# Recognizing a helical face of an archaeal thioredoxin

A protein surface that mixes greasy side chains with charged ones poses a double problem: a partner must cover the former while leaving the latter paired or in water. The target here, thioredoxin from Candidatus Bathyarchaeota archaeon, offered such a surface to a 64-residue minibinder. All structures and effects described came from a prediction model, and real binding may differ.

Target sequence: MEPIRELGEESLEEYRRFIGRDGVVVIDFWAEWCMPCRLLAPIIEDLASEYSGRVSFGKVNVDKPLGRILAVTYSITAIPTIIVFKDRVLVERIEGLLSKDRLRRVIEKHLGG

Starting binder: MTTDDVIALLEILIDLGENKEEVKKFLSWVRKNKDKLSDEEIVEKLQKFFKKVFYKLFEILKEN

The binder's first helix lay against target L12, E13, Y15, R16, I69, T73 and Y74, and its fourth helix against I69 and V72. Each step edited the best design so far, called the reference, and was judged against it.

## Step 1: E21→R

When E21→R was introduced, the predicted complex was about as tight as before. Neither side chain at this position in the binder's second helix made steady contact with the target, which probably explains why reversing the charge mattered so little. The starting design remained the reference.

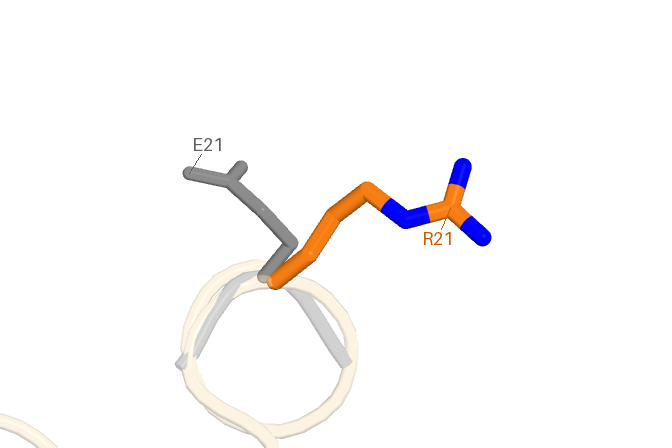
E21→R, with no target residue near enough to draw; in the close-ups, old side chains are gray, new ones orange and target residues blue. These views use one predicted model apiece and draw its polar contacts as dashes; the description keeps to bonds found in a majority of the models.

## Step 2: L9→I, L16→A and L57→D

Benchmarked against the reference, the variant with L9→I, L16→A and L57→D ranked far lower for predicted binding. In the binder's first helix, L9 had rested on target I69 and T73, and L16 on T73 and Y74; in the fourth, L57 had covered V72. The variant could not be placed reliably on the target. Reshaping, shortening and charging these hydrophobic side chains could each have contributed, and all were discarded.

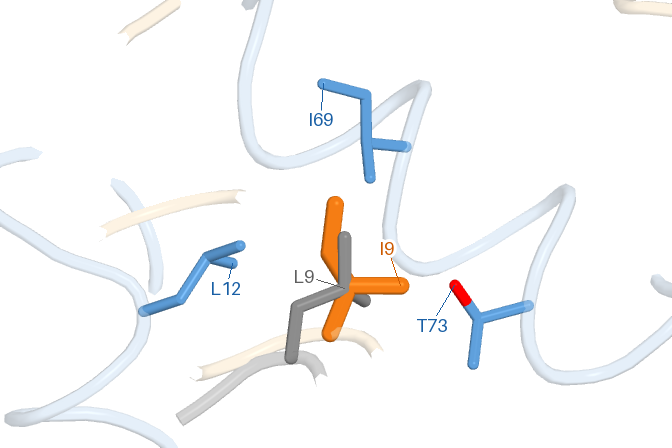
L9→I beside target L12, I69 and T73.

## Step 3: N64→Q

The N64→Q variant's predicted affinity rose above that of the reference. At the binder's C-terminus, asparagine had only grazed target R68. Glutamine lay against target P65 and hydrogen-bonded to its backbone, an interaction that the extra methylene presumably brought within reach. This variant became the reference.

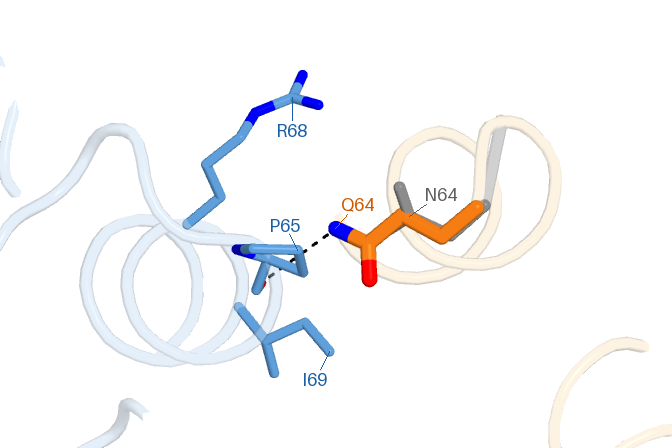
N64→Q with target P65, R68 and I69.

## Step 4: L57→N

There was reason to expect that L57→N made binding much weaker. Asparagine kept no steady contact where leucine had covered target V72, suggesting that a polar amide was a poor partner for valine's methyl groups. The interface also shifted: binder M1 and D5 picked up contacts around target L66, while binder L16 left T73 and Q64 lost its hydrogen bond. Leucine was retained.

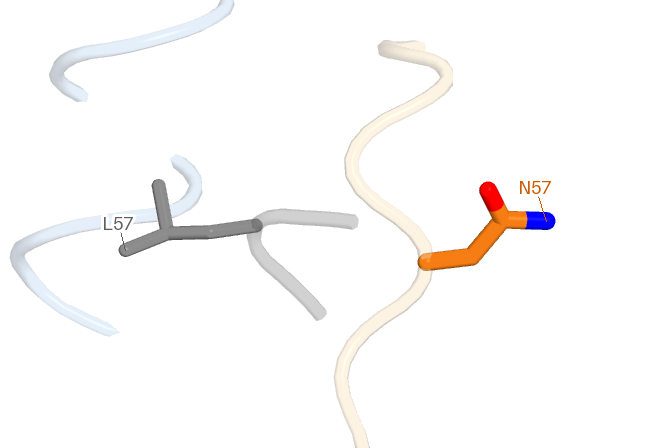
L57→N, with the old binder overlaid on the new pose and no target residue near enough to draw.

## Step 5: I12→L

Given I12→L, the model expected diminished binding. Isoleucine, in the binder's first helix, had touched target Y15, R16 and Y74, whereas leucine missed Y74. Since the two are isomers, the difference probably lay in shape, with the branch near the backbone fitting this spot better. The edit was dropped.

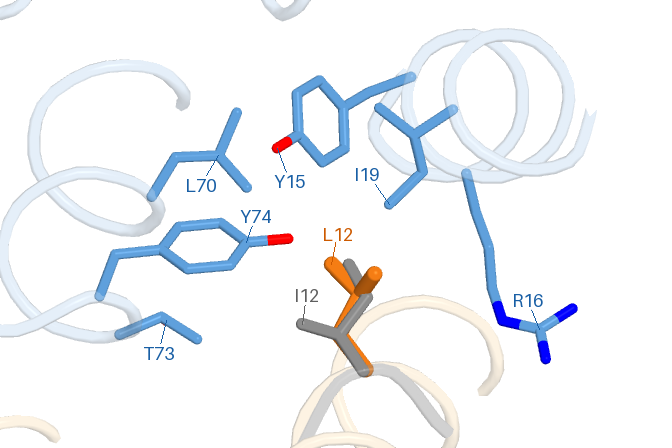
I12→L among target Y15, R16, I19, L70, T73 and Y74.

## Step 6: L9→F

Predicted binding, given L9→F, dropped sharply. Binder L9 had fitted against target I69 and T73, but with phenylalanine no dependable binding arrangement emerged. A rigid ring may have been too bulky there, however hydrophobic. The reference stood.

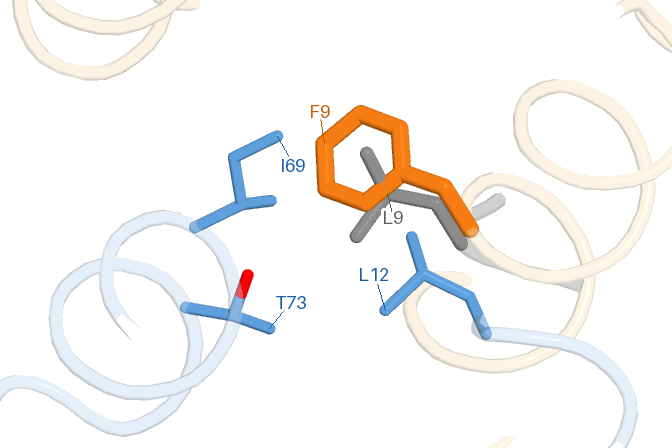
L9→F near target L12, I69 and T73.

## Step 7: L16→Y

When L16→Y was introduced, the modelled complex was far weaker. Tyrosine gave up target T73, kept Y74, reached I19, F85 and L90, and hydrogen-bonded to the backbone of R88. Elsewhere, binder K56 and L57 gained contacts, but I12 lost target Y74, L61 lost I69, and Q64 lost its hydrogen bond. Accommodating the ring apparently disturbed the fit along both helices, and it was not kept.

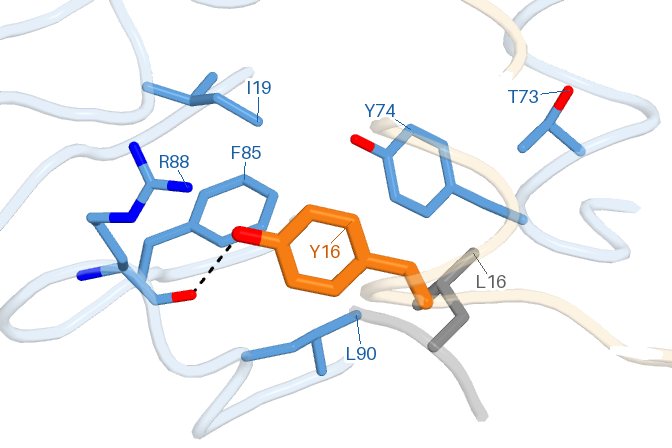
L16→Y with target I19, T73, Y74, F85, R88 and L90.

## Step 8: D5→Y

Set against the reference, the D5→Y variant ranked far lower for computed binding. Aspartate, early in the binder's first helix, had touched target L12 and hydrogen-bonded to its backbone. The tyrosine variant had no trustworthy placement, perhaps because a large ring could not stand in for a short polar group so near the target's main chain. The edit was rejected.

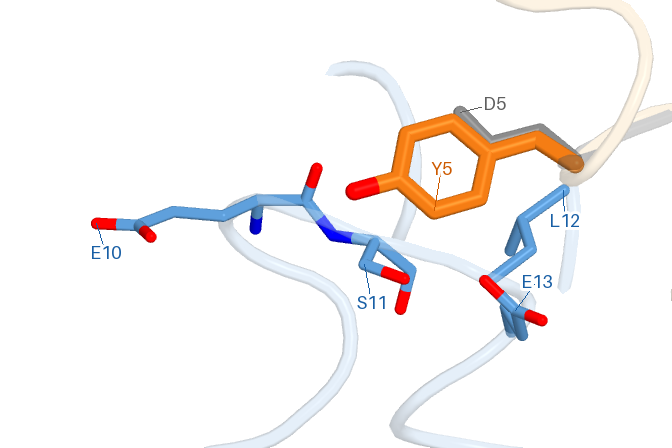
D5→Y, with the variant overlaid on the earlier design's pose, beside target E10, S11, L12 and E13.

## Step 9: L16→M

The L16→M variant's affinity probably sank below that of the reference. Methionine met target T73 and Y74 just as leucine had, so the contacts did not explain the prediction. Ordering a more flexible chain may have carried a cost. Leucine stayed.

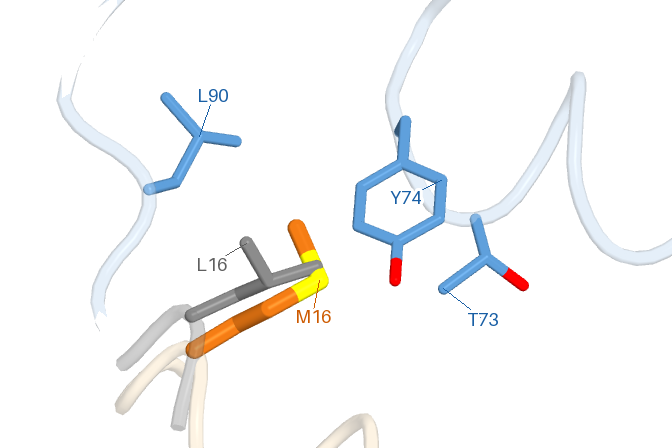
L16→M next to target T73, Y74 and L90.

## Step 10: E63→V

E63→V was expected to make binding much weaker. In this reference, E63 near the end of the binder's fourth helix formed a salt bridge with target R68, while valine made no steady contact. Losing that pairing may have mattered, as may valine's low helix propensity just before Q64. The edit was set aside.

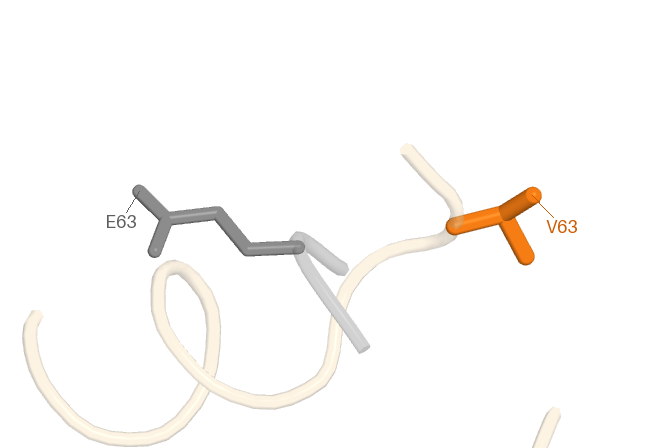
E63→V, with the old binder overlaid on the new pose and no target residue close enough to show.

## Step 11: D4→A, A8→I and E11→W

Given D4→A, A8→I and E11→W, all in the binder's first helix, the model anticipated poorer binding. Alanine removed a like-charge encounter with target E13, and I8 touched the same L12, E13 and R16 as A8 had. W11 merely brushed target R16, where glutamate had formed a salt bridge, and binder I12 also lost R16. Crowding around that arginine was a plausible cause, but no edit was isolated and none was kept.

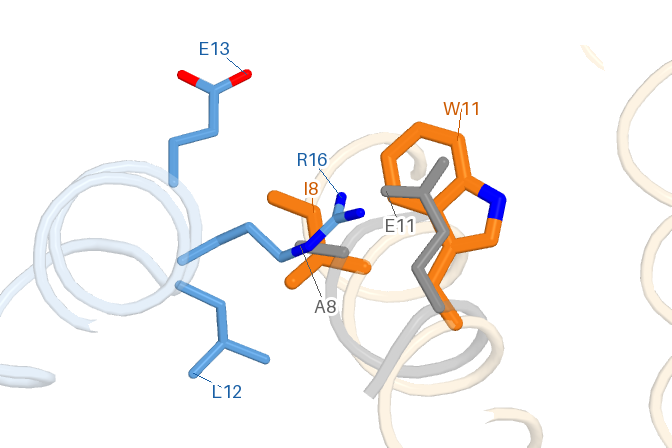
A8→I and E11→W facing target L12, E13 and R16.

## Step 12: A8→L, D15→S and K56→R

With A8→L, D15→S and K56→R, predicted binding fell steeply. Binder A8 had nestled against target L12, E13 and R16, while D15 had only skimmed R16 and R88, and K56 likewise V72. The variant could not be positioned with confidence. Added bulk at position 8 was a natural suspect, though an unproven one. The reference was unchanged.

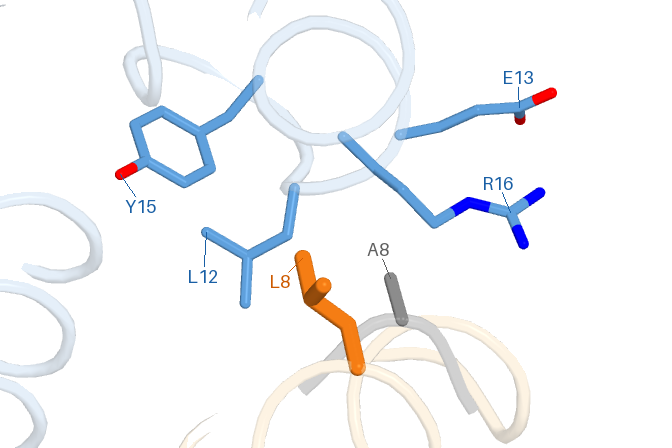
A8→L against target L12, E13, Y15 and R16.

## Step 13: I60→V

When I60→V was introduced, the predicted complex was tighter. Valine, in the binder's fourth helix, touched target R68, I69 and V72 exactly as isoleucine had, so the contacts left the gain unexplained. Trimming one carbon may have let the helix settle more comfortably. The variant, carrying Q64 and V60, became the reference.

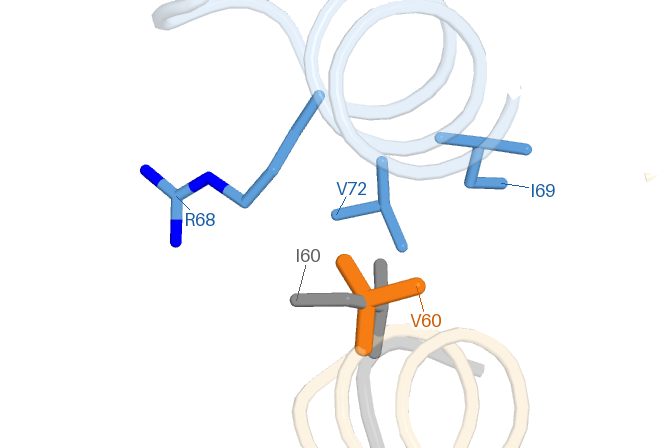
I60→V with target R68, I69 and V72.

## Step 14: D5→N, E40→K and V53→Y

Compared with the reference, the variant with D5→N, E40→K and V53→Y ranked higher for predicted binding. N5 kept the hydrogen bond to the backbone of target L12 and added one to that of E10, consistent with an amide's ability to donate as well as accept. Positions 40 and 53, in the binder's third helix, made no steady target contact before or after. Binder L9 gained target L12, while A8, I12 and L13 lost R16, Y74 and T73, respectively. Credit could not be assigned to one edit, and all three entered the new reference.

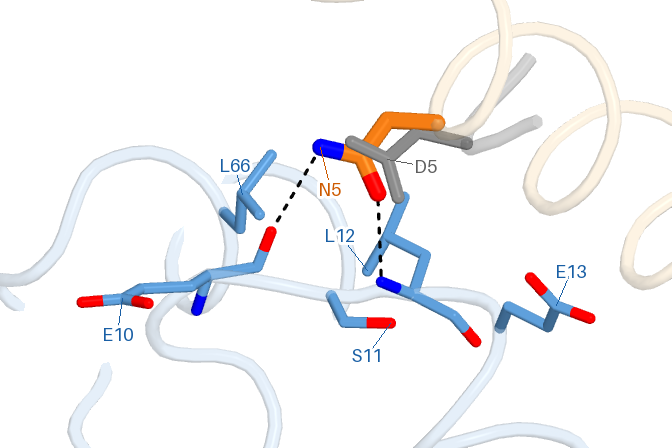
D5→N beside target E10, S11, L12, E13 and L66.

## Step 15: N5→T, D15→Y and Q64→W

With N5→T, D15→Y and Q64→W, affinity probably sank far below that of the reference. T5 still touched target L12 but lacked the backbone hydrogen bonds, and Y15 replaced a salt bridge to target R16 with glancing contact. W64 spread over target P65, L66 and I69 without glutamine's hydrogen bond, and binder V60 lost R68. The added aromatic surface seemingly could not repay the combined polar losses, and the edits were discarded.

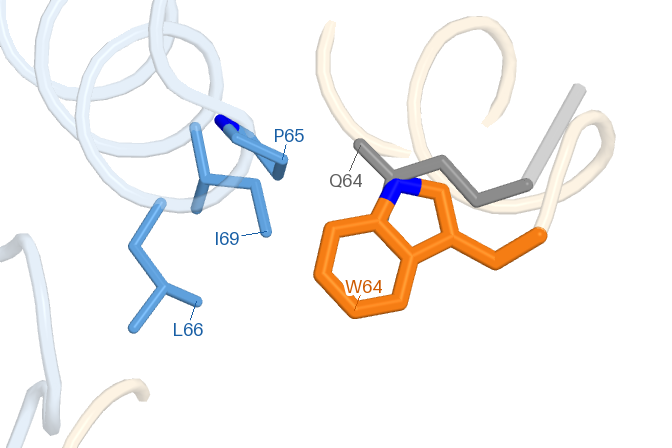
Q64→W, with the old binder overlaid on the new pose, near target P65, L66 and I69.

## Step 16: E11→K, K45→E and E63→A

There was reason to expect that E11→K, K45→E and E63→A together left binding about the same. K11 still lay against target R16, although like charges replaced the salt bridge. Binder positions 45 and 63 had no steady contact before or after, E63 having already parted from target R68 in this reference. Unless the edits offset one another, neither glutamate was essential here, which cautions against blaming steps 10 and 11 on salt bridges alone. The reference was retained.

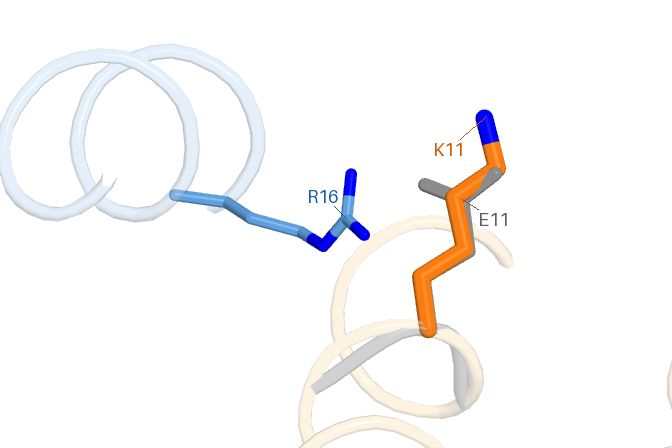
E11→K beside target R16.

## What the target asked of a binder

The best design came from step 14 and carried D5→N, E40→K, V53→Y, I60→V and N64→Q. Its predicted binding was far better than the starting design's, and its interface was modelled with confidence.

Final binder: MTTDNVIALLEILIDLGENKEEVKKFLSWVRKNKDKLSDKEIVEKLQKFFKKYFYKLFEVLKEQ

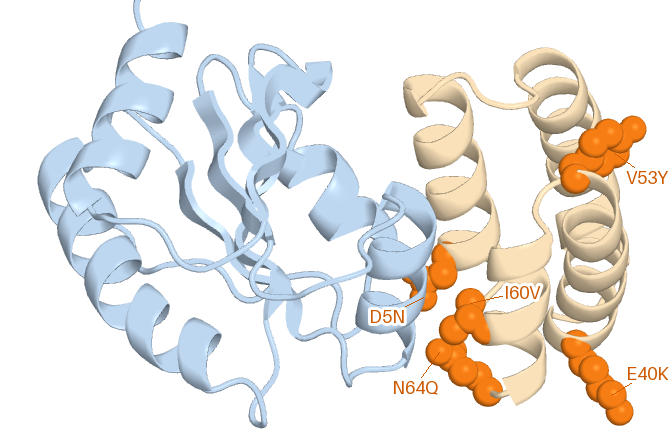
The final complex, with the target pale blue, the binder pale orange and side chains that differ from the start as orange spheres.

The predictions favored closely fitted aliphatic side chains at the center: binder L9 on target L12 and I69, I12 on Y15 and R16, L16 on T73 and Y74, and L57, V60 and L61 over I69 and V72. At the ends, they favored amides able to reach the target's backbone: Q64 at P65 and, on less direct evidence, N5 at E10 and L12. Binder E11 and D15 paired with target R16, although the charge at 11 appeared negotiable.

The predictions argued against aromatic rings at binder positions 5, 9 and 16, a polar residue at 57, valine at 63, and even the mild substitutions I12→L and L16→M. Larger residues at 8 appeared only in combinations that fared worse, leaving alanine the safer choice. Overall, the modelled site favored precise shape and backbone hydrogen bonds over added bulk.